The target is a probable nicotinate-nucleotide adenylyltransferase from Alphaproteobacteria.

Target sequence: MKRVGILGGSFNPAHGGHRRVAMAALDRLGLDEVWLMVSPQNPLKGTAGMAPLADRLASARAVARHPRIKARALEVDLGTRYAVDTARALVRRFPGHRFIWLMGEDNLVELHRWRDWRGFARTVAIAVFARPGYGGAARTAPAMAWLRRWRHGARDWARWNPPAILFVDMRLDPRSASAIRRTRPDWAQT

Starting minibinder: PTLLEPLRLFFRELERTGSKRRAEEKVFEAFGLSPRNQRAFRRIIRELFFGPSSSDFESLEAEFNR

The two are predicted to dock like this:
């Protein structure tokens, strides 16, 4: 059983924050891989300020610099646009994998607005990465009225059937914070 | 040639035509890819899309750039 974290985004460009979340996820969630899922261009938003997909893939690869962090454009081949459809396609396509969707607190605050967001939450586990100083706003997000009953610890996430949501507080892991500073001395400048 | 320009063309043509086959053919023609580099390019596209992660992407990129 391969344990895979999914970090979706535009990566326009990728930056140290993406790598910091991916590294924390590998360590704290016991993942085999993290996939940086580089989104296709959004035709409804236009293309202003959005680099071509190939450039964003190259940016994600350059920031990853780790054998277990992979930049992928799977949504292009899946023909999917919404997270729920991508999650369902991944689970169907990779039955030997367990997926956990990696998101920031700002994503959780808006999760109730995602298309079929409860269906999404029933499809894959969710890990929310807390920034220092965000002490509880995400835990009171509208989606948590429903999701809080499936809140779990990070260590055992792969044993639970979705829905499953967990929080990773990067501030409370001094080893992880120290590792980021040692391996990315310019992380605050990116 | 590096991989970046072939991938730019591939995704542009895929968006325009909806056909992975036509996008690949456009890249092969535009860059004059040898049969070996055509196979390498197809593997790279497979790894980016649905292929199991059975190959090191960096190794595939290096093979393509030779």
């Amino acid at each position: 059983m391969k344990r895979v974290g999914i970090l979706g985004g535009s990566f326009n460009p990728a930056h140290g924050g993406h790598r910091r979340v991916a590294m924390a996820a590998l360590d704290r969630l016991g993942l085999d891989e993290v996939w940086l899922m580089v989104s296709p261009q959004n035709p409804l938003k236009g293309t202003a300020g959005m680099a071509p997909l190939a450039d964003r893939l190259a940016s994600a690869r350059a920031v990853a610099r780790h054998p277990r962090i992979k930049a992928r454009a799977l949504e292009v081949d899946l023909g999917t646009r919404y997270a729920v459809d991508t999650a369902r396609a991944l689970v169907r396509r990779f039955p030997g994998h367990r997926f956990i969707w990696l998101m920031g607190e700002d994503n959780l605050v808006e999760l109730h607005r995602w298309r079929d967001w409860r269906g999404f939450a029933r499809t894959v586990a969710i890990a929310v990465f807390a920034r220092p100083g965000y002490g509880g706003a995400a835990r009171t997000a509208p989606a948590m009225a429903w999701l809080r009953r499936w809140r779990h610890g990070a260590r055992d996430w792969a044993r639970w059937n979705p829905p499953a949501i967990l929080f990773v507080d990067m501030r409370l892991d001094p080893r992880s914070a120290s590792a980021i500073r040692r391996t990315r001395p310019d992380w605050a400048q990116t | 040639p590096t991989l970046l320009e072939p991938l730019r063309l591939f995704f542009r043509e895929l968006e325009r035509t909806g056909s992975k086959r036509r996008a690949e053919e456009k890249v092969f023609e535009a860059f004059g890819l040898s049969p070996r580099n055509q196979r390498a390019f197809r593997r790279i596209i497979r790894e980016l899309f649905f292929g199991p992660s059975s190959s090191d992407f960096e190794s595939l990129e290096a093979e393509f750039n030779r």

Every structure and outcome here is a computational prediction, and none has been measured in an experiment.

## Positions 15 and 54

Problem: The binder's Glu15, in helix 1, and Ser54, in a loop, make no lasting target contact. What follows from changing glutamate 15 to glutamine and serine 54 to asparagine?

Solution: The variant is computed to be favorable and becomes the incumbent, the design to beat. Asn54 hydrogen-bonds to the backbone of target Ile69 and rests against Lys70, while Gln15 grazes target Pro40 and Gln41. The binder shifts, bringing its Leu48 against target Arg61 and its Phe50 against target Trp35. This wider footprint may explain the gain, though neither change can be credited alone.

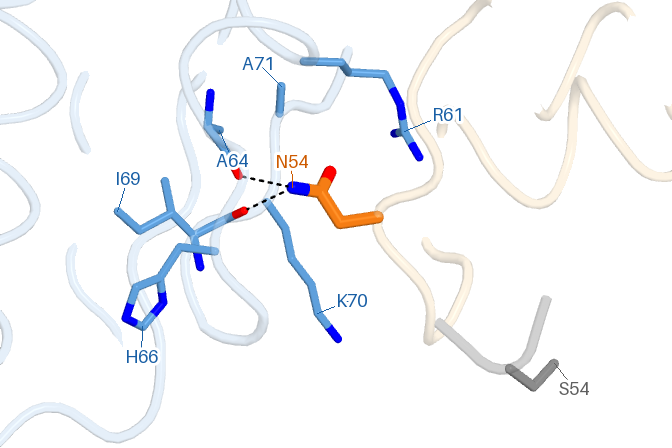
Serine 54 (old side chain, gray) to asparagine (new, orange), with the old binder overlaid on the new pose and target residues including Ile69 and Lys70 in blue. Dashes in these pictures mark polar contacts in a single prediction; the text follows the consensus of the predictions, so the two can differ.

## Position 20

Problem: In binder helix 2, Lys20 forms a salt bridge with target Asp77. How does lysine 20 to leucine fare?

Solution: It is computed to be strongly unfavorable, so lysine stays. The binder can no longer be placed reliably, probably because leucine offers the aspartate no opposite charge.

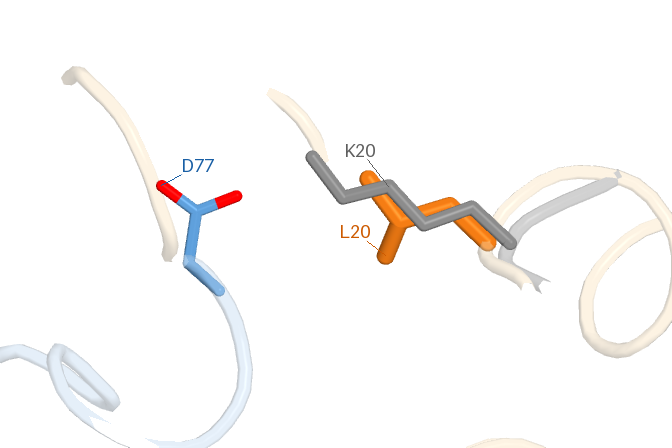
Lysine 20 to leucine, overlaid on the earlier pose beside target Asp77.

## Positions 15 and 52

Problem: Binder Gln15 brushes target Pro40 and Gln41, and the backbone of loop residue Pro52 hydrogen-bonds to target Lys70. What about glutamine 15 to serine with proline 52 to tryptophan?

Solution: The pair is computed to be highly unfavorable and is dropped. No dependable binding arrangement emerges. Replacing a rigid proline with a bulky ring may disturb the loop, but the serine could also contribute.

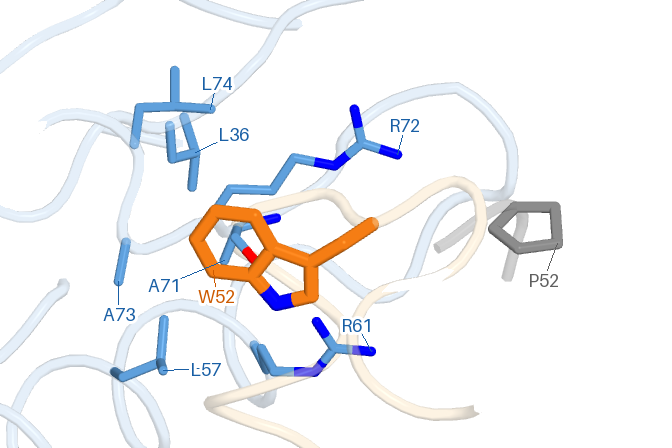
Proline 52 to tryptophan on the earlier pose, near target Leu57, Arg61 and Arg72.

## Position 8

Problem: Arg8, in binder helix 1, pairs with the negative charge of target Asp55. What does arginine 8 to alanine do?

Solution: The incumbent stands, as the change is computed to be very unfavorable. The binder's placement becomes uncertain. A methyl group cannot form a salt bridge, which suggests that this pairing helps anchor the helix.

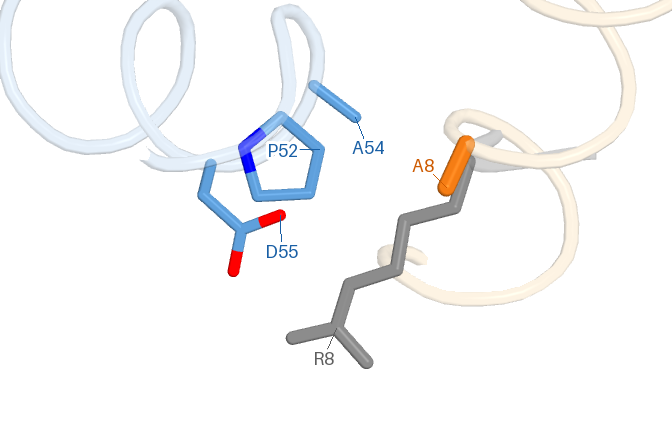
Arginine 8 to alanine on the earlier pose, with target Pro52, Ala54 and Asp55.

## Positions 49 and 57

Problem: The binder's loop residue Phe49 lies against target Ala73, Val76 and Asp77, and its Phe57, in helix 4, against target Ala58 and Arg61. How do phenylalanine 49 to asparagine and phenylalanine 57 to tyrosine perform?

Solution: Together they are computed to be sharply unfavorable, and neither is kept. The predicted complex is unreliable. Both changes add polarity where nonpolar rings meet the target, so either could be responsible.

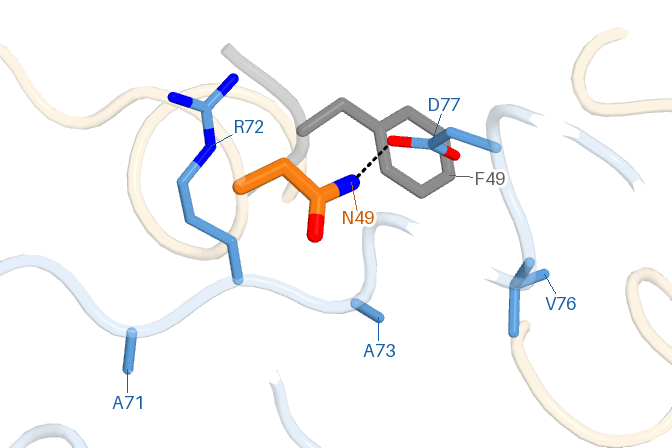
Phenylalanine 49 to asparagine, near target Ala73, Val76 and Asp77.

## Positions 49 and 51

Problem: Binder Phe49 covers target Ala73, Val76 and Asp77, while Gly51, in the same loop, makes a backbone hydrogen bond to target Arg72. What if phenylalanine 49 to asparagine comes with glycine 51 to aspartate?

Solution: This variant is computed to be unfavorable by a wide margin and is set aside. It has no well-defined position on the target. Lost nonpolar contact, reduced backbone freedom or both may be the cause.

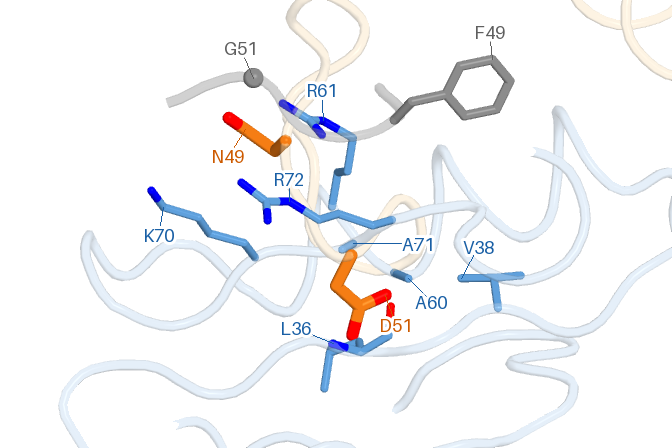
Phenylalanine 49 to asparagine and glycine 51 to aspartate on the earlier pose, near target Arg61, Lys70 and Arg72.

## Position 50

Problem: Phe50, in the binder's loop, sits among target Trp35, Leu74, Asp77, Arg93 and Phe94. Does phenylalanine 50 to isoleucine help or hurt?

Solution: The change is computed to be favorable and is carried forward. Ile50 trades contact with target Arg93 for Leu78 and adds a backbone hydrogen bond to Asp77. The backbone of binder Glu47 gains a bond to target Arg72, while binder Pro52 and Asn54 lose their hydrogen bonds to the target. A smaller, branched side chain may seat the loop better in this largely hydrophobic pocket.

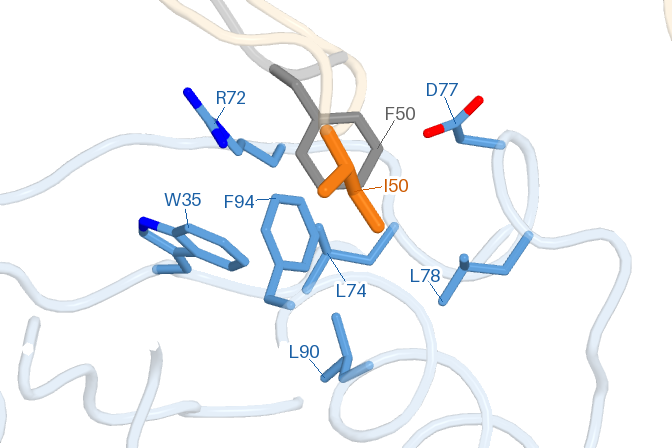
Phenylalanine 50 to isoleucine, among target Trp35, Leu74, Asp77, Leu78 and Phe94.

## Positions 15 and 49

Problem: Binder Gln15 now skims target Gln41, Asn42 and Pro43, and Phe49 still meets target Ala73, Val76 and Asp77. What comes of glutamine 15 to lysine plus phenylalanine 49 to glutamine?

Solution: Computed to be strongly unfavorable, the pair is discarded. Its contacts cannot be read with confidence. A polar amide may suit target Ala73 and Val76 poorly, although the lysine's effect cannot be separated.

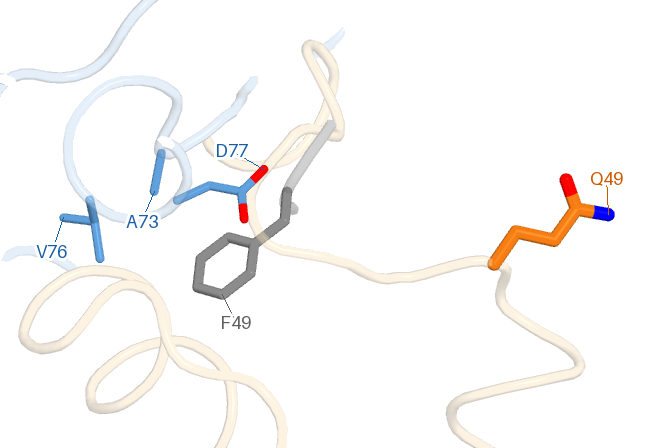
Phenylalanine 49 to glutamine on the earlier pose, with target Ala73, Val76 and Asp77.

## Position 61

Problem: Glu61, in binder helix 4, has no consistent target partner. What is the effect of glutamate 61 to tryptophan?

Solution: It is computed to be very unfavorable, and glutamate remains. The binder's placement becomes doubtful, which the old residue's contacts do not explain.

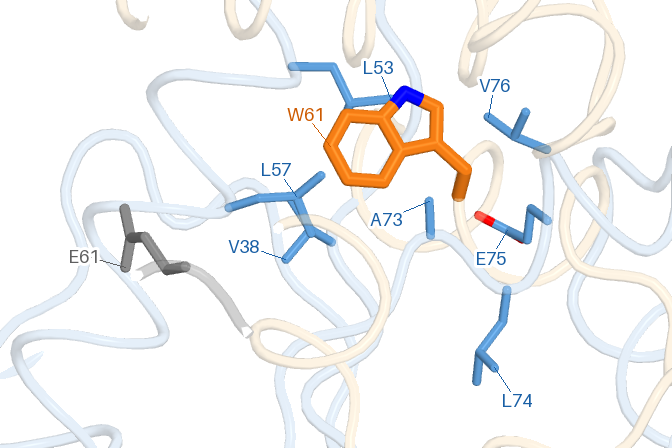
Glutamate 61 to tryptophan on the earlier pose, with target Leu53, Leu57 and Val76 among the residues drawn.

## Positions 11 and 48

Problem: Phe11, in binder helix 1, covers target Leu53, Ala54, Leu57 and Ala73. Leu48, in helix 3, touches target Leu57 and bonds backbone to backbone with Ala73. Where do phenylalanine 11 to isoleucine and leucine 48 to glutamine lead?

Solution: The result is computed to be highly unfavorable, leaving the incumbent in place. No trustworthy complex is predicted. Shrinking one side chain and making the other polar plausibly weakens their shared packing around target Leu57.

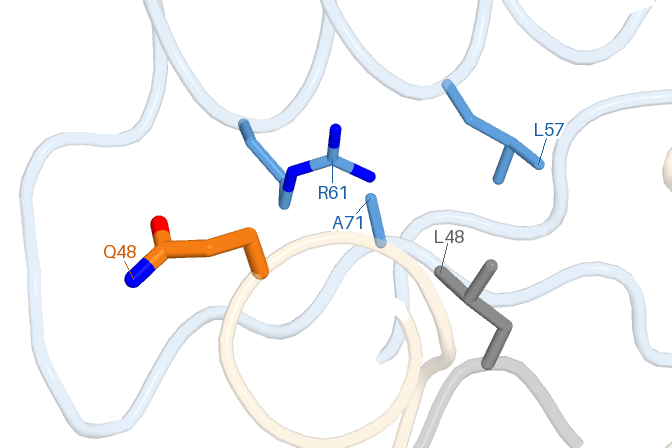
Leucine 48 to glutamine on the earlier pose, with target Leu57, Arg61 and Ala71.

## Position 51

Problem: The incumbent's Gly51 makes only glancing contact with target Arg72. How does glycine 51 to aspartate do alone?

Solution: It is computed to be strongly unfavorable and is not adopted. Asp51 finds no lasting partner, binder Glu47 loses its bond to target Arg72, and Ile50 leaves target Trp35. The loop seems to need glycine's small size or flexibility, so the earlier result with this change cannot be blamed on Asn49 alone.

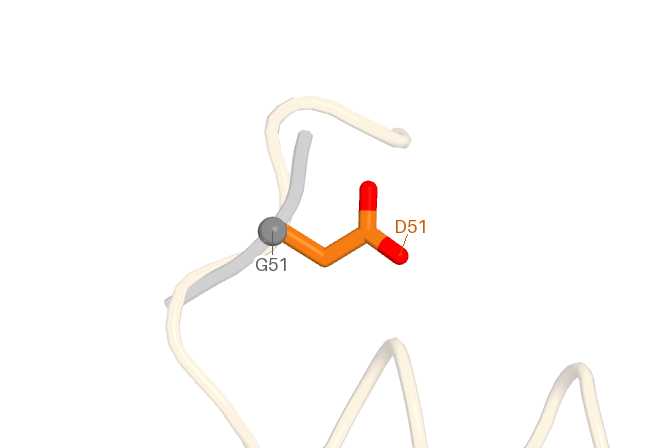
Glycine 51 to aspartate, with no target residue near enough to draw.

## Position 15

Problem: Binder Gln15 lightly touches target Gln41, Asn42 and Pro43. What happens with glutamine 15 to aspartate?

Solution: Glutamine stays, because the variant is computed to be sharply unfavorable. Asp15 holds no steady contact, but so faint a loss hardly explains the drop. A negative charge may be unwelcome here, which would fit the gain in the variant that replaces Glu15.

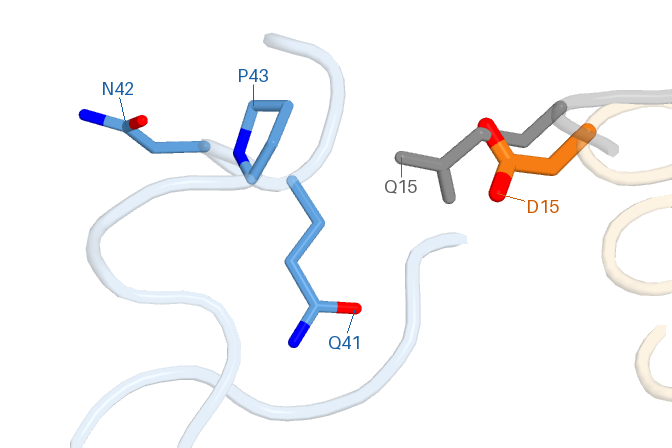
Glutamine 15 to aspartate, with target Gln41, Asn42 and Pro43.

## Positions 11 and 50

Problem: Binder Phe11 rests on the patch around target Leu53 and Leu57, while Ile50 occupies the pocket around target Leu74, Leu78 and Phe94. What of phenylalanine 11 to histidine with isoleucine 50 to leucine?

Solution: A large unfavorable effect is computed, and both changes are dropped. Where the binder sits is unclear. Histidine may be too polar for its patch, or leucine's different branching may fit the pocket poorly.

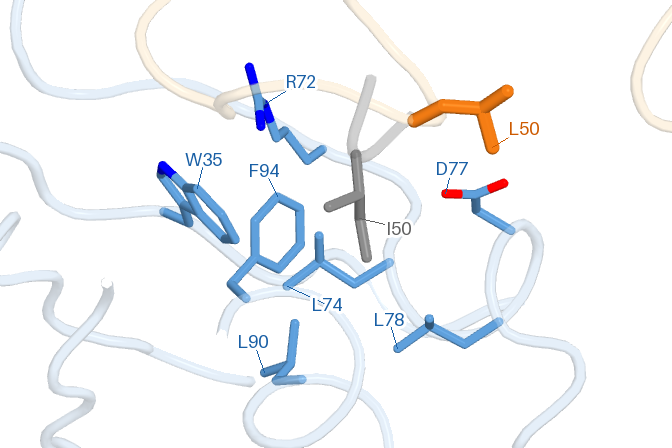
Isoleucine 50 to leucine on the earlier pose, near target Trp35, Leu74, Leu78 and Phe94.

## Position 49

Problem: Binder Phe49 presses on target Ala73, Val76 and Asp77. How does phenylalanine 49 to leucine compare?

Solution: This variant is computed to be favorable and takes over as incumbent. Leu49 keeps contact with target Ala73 and Asp77, and its backbone hydrogen-bonds to target Arg72, as that of binder Arg46 now does. Binder Phe11 reaches target Val76 and Ser53 bonds to target Lys70, though Leu48 parts from target Leu57 and Ile50 from target Trp35. A smaller side chain that stays hydrophobic may let the backbone approach more closely.

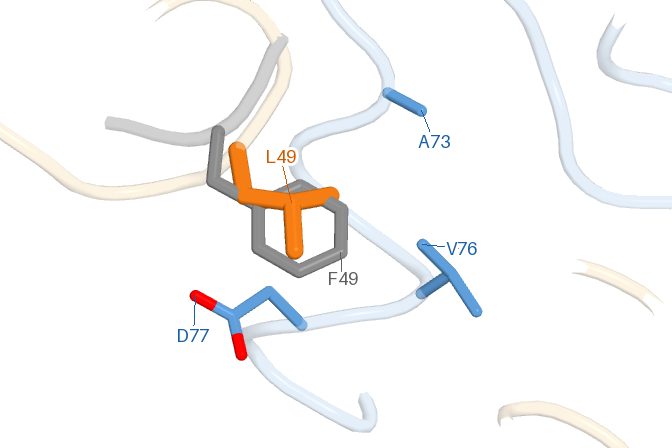
Phenylalanine 49 to leucine, with target Ala73, Val76 and Asp77.

## Positions 2 and 37

Problem: Neither Thr2, at the binder's start, nor Asn37, in helix 3, regularly touches the target. What results from threonine 2 to lysine and asparagine 37 to glutamine?

Solution: The pair is computed to be favorable, and both join the incumbent. Neither new residue steadily engages the target, so contacts leave the gain unexplained.

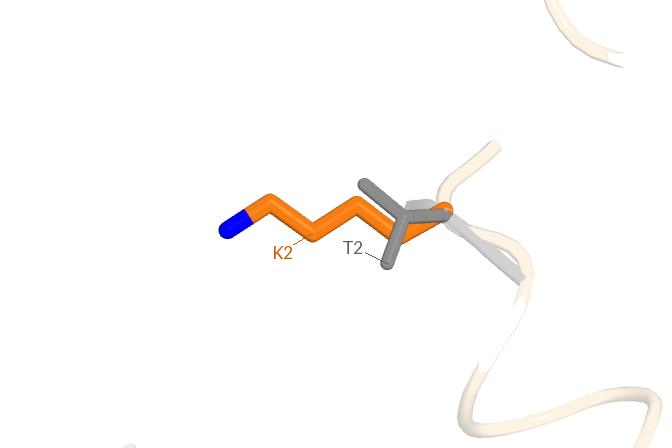
Threonine 2 to lysine, with no target residue within drawing range.

## Position 8 again

Problem: Binder Arg8 now leans on target Ala54, forms its salt bridge with Asp55 and hydrogen-bonds to the backbone of Ala188. What does arginine 8 to valine bring?

Solution: It is computed to be highly unfavorable, so arginine is retained. As with alanine, the binder finds no reliable seat, suggesting that this site needs arginine's reach and charge.

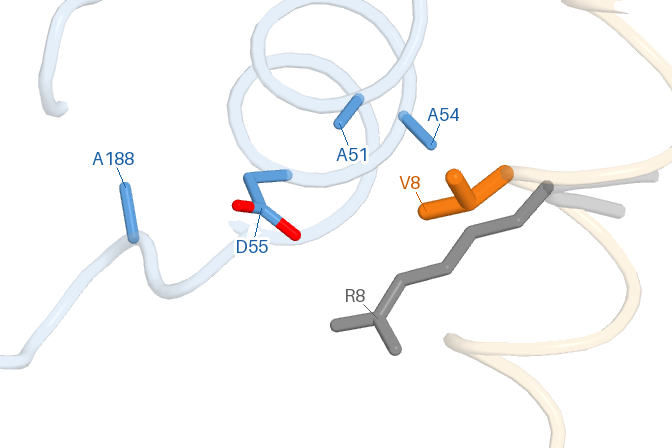
Arginine 8 to valine, near target Ala54, Asp55 and Ala188.

## Positions 48 and 49

Problem: Binder Leu48 again touches target Leu57 and bonds to the Ala73 backbone, while Leu49 bonds to target Arg72 and lies against Asp77. How do leucine 48 to tryptophan and leucine 49 to glutamate fare?

Solution: They are computed to be strongly unfavorable, and the incumbent holds. The binding geometry is uncertain. Tryptophan may crowd the backbone pairing, and glutamate may repel target Asp77, but neither is tested alone.

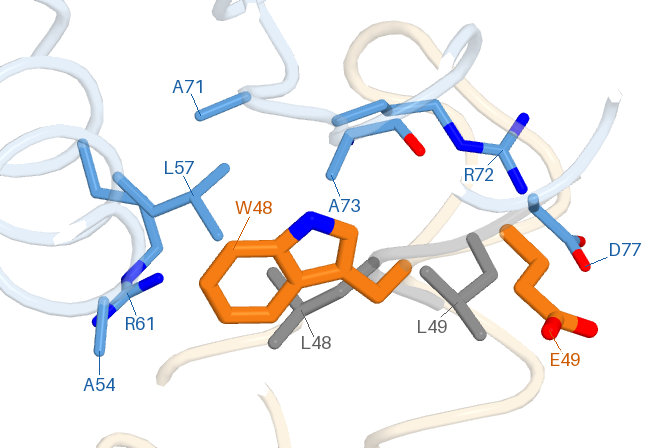
Leucine 48 to tryptophan and leucine 49 to glutamate on the earlier pose, near target Leu57, Arg72, Ala73 and Asp77.

## What the target wants

The best design overall is: PKLLEPLRLFFRELQRTGSKRRAEEKVFEAFGLSPRQQRAFRRIIRELLIGPSNSDFESLEAEFNR

It carries threonine 2 to lysine, glutamate 15 to glutamine, asparagine 37 to glutamine, phenylalanine 49 to leucine, phenylalanine 50 to isoleucine and serine 54 to asparagine. It is computed to be far more favorable than the start, with a confidently predicted interface.

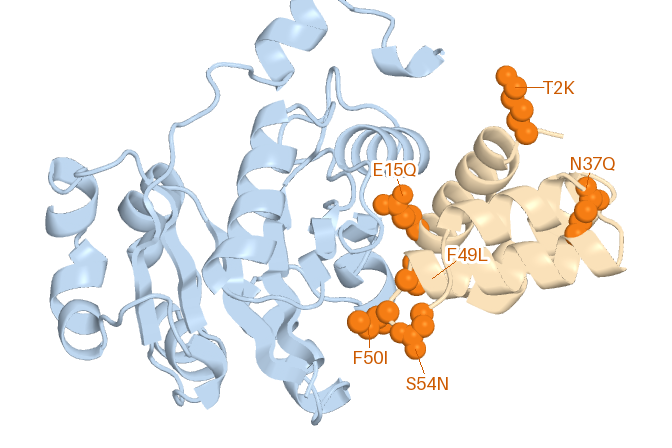
The final complex, with the target pale blue, the binder pale orange and side chains that differ from the start as orange spheres.

The predictions favor hydrophobic packing supported by two salt bridges, from binder Arg8 to target Asp55 and from binder Lys20 to target Asp77. Binder Phe11, with Leu4, Leu14 and Leu48, covers the nonpolar surface of target Leu53, Ala54, Leu57, Ala73 and Val76, while binder Phe57 meets target Arg61.

In the binder's loop, they favor leucine at 49 and isoleucine at 50 over phenylalanine, and glycine at 51. This stretch and the end of helix 3 offer backbone hydrogen bonds to target Arg72, Ala73, Asp77 and Arg93.

They argue against nonpolar replacements at binder positions 8 and 20, aspartate at 15 or 51, and tryptophan at 61. Polar side chains at 11, 48 and 49, and tryptophan at 48 or 52, also look risky, though that evidence comes only from paired changes.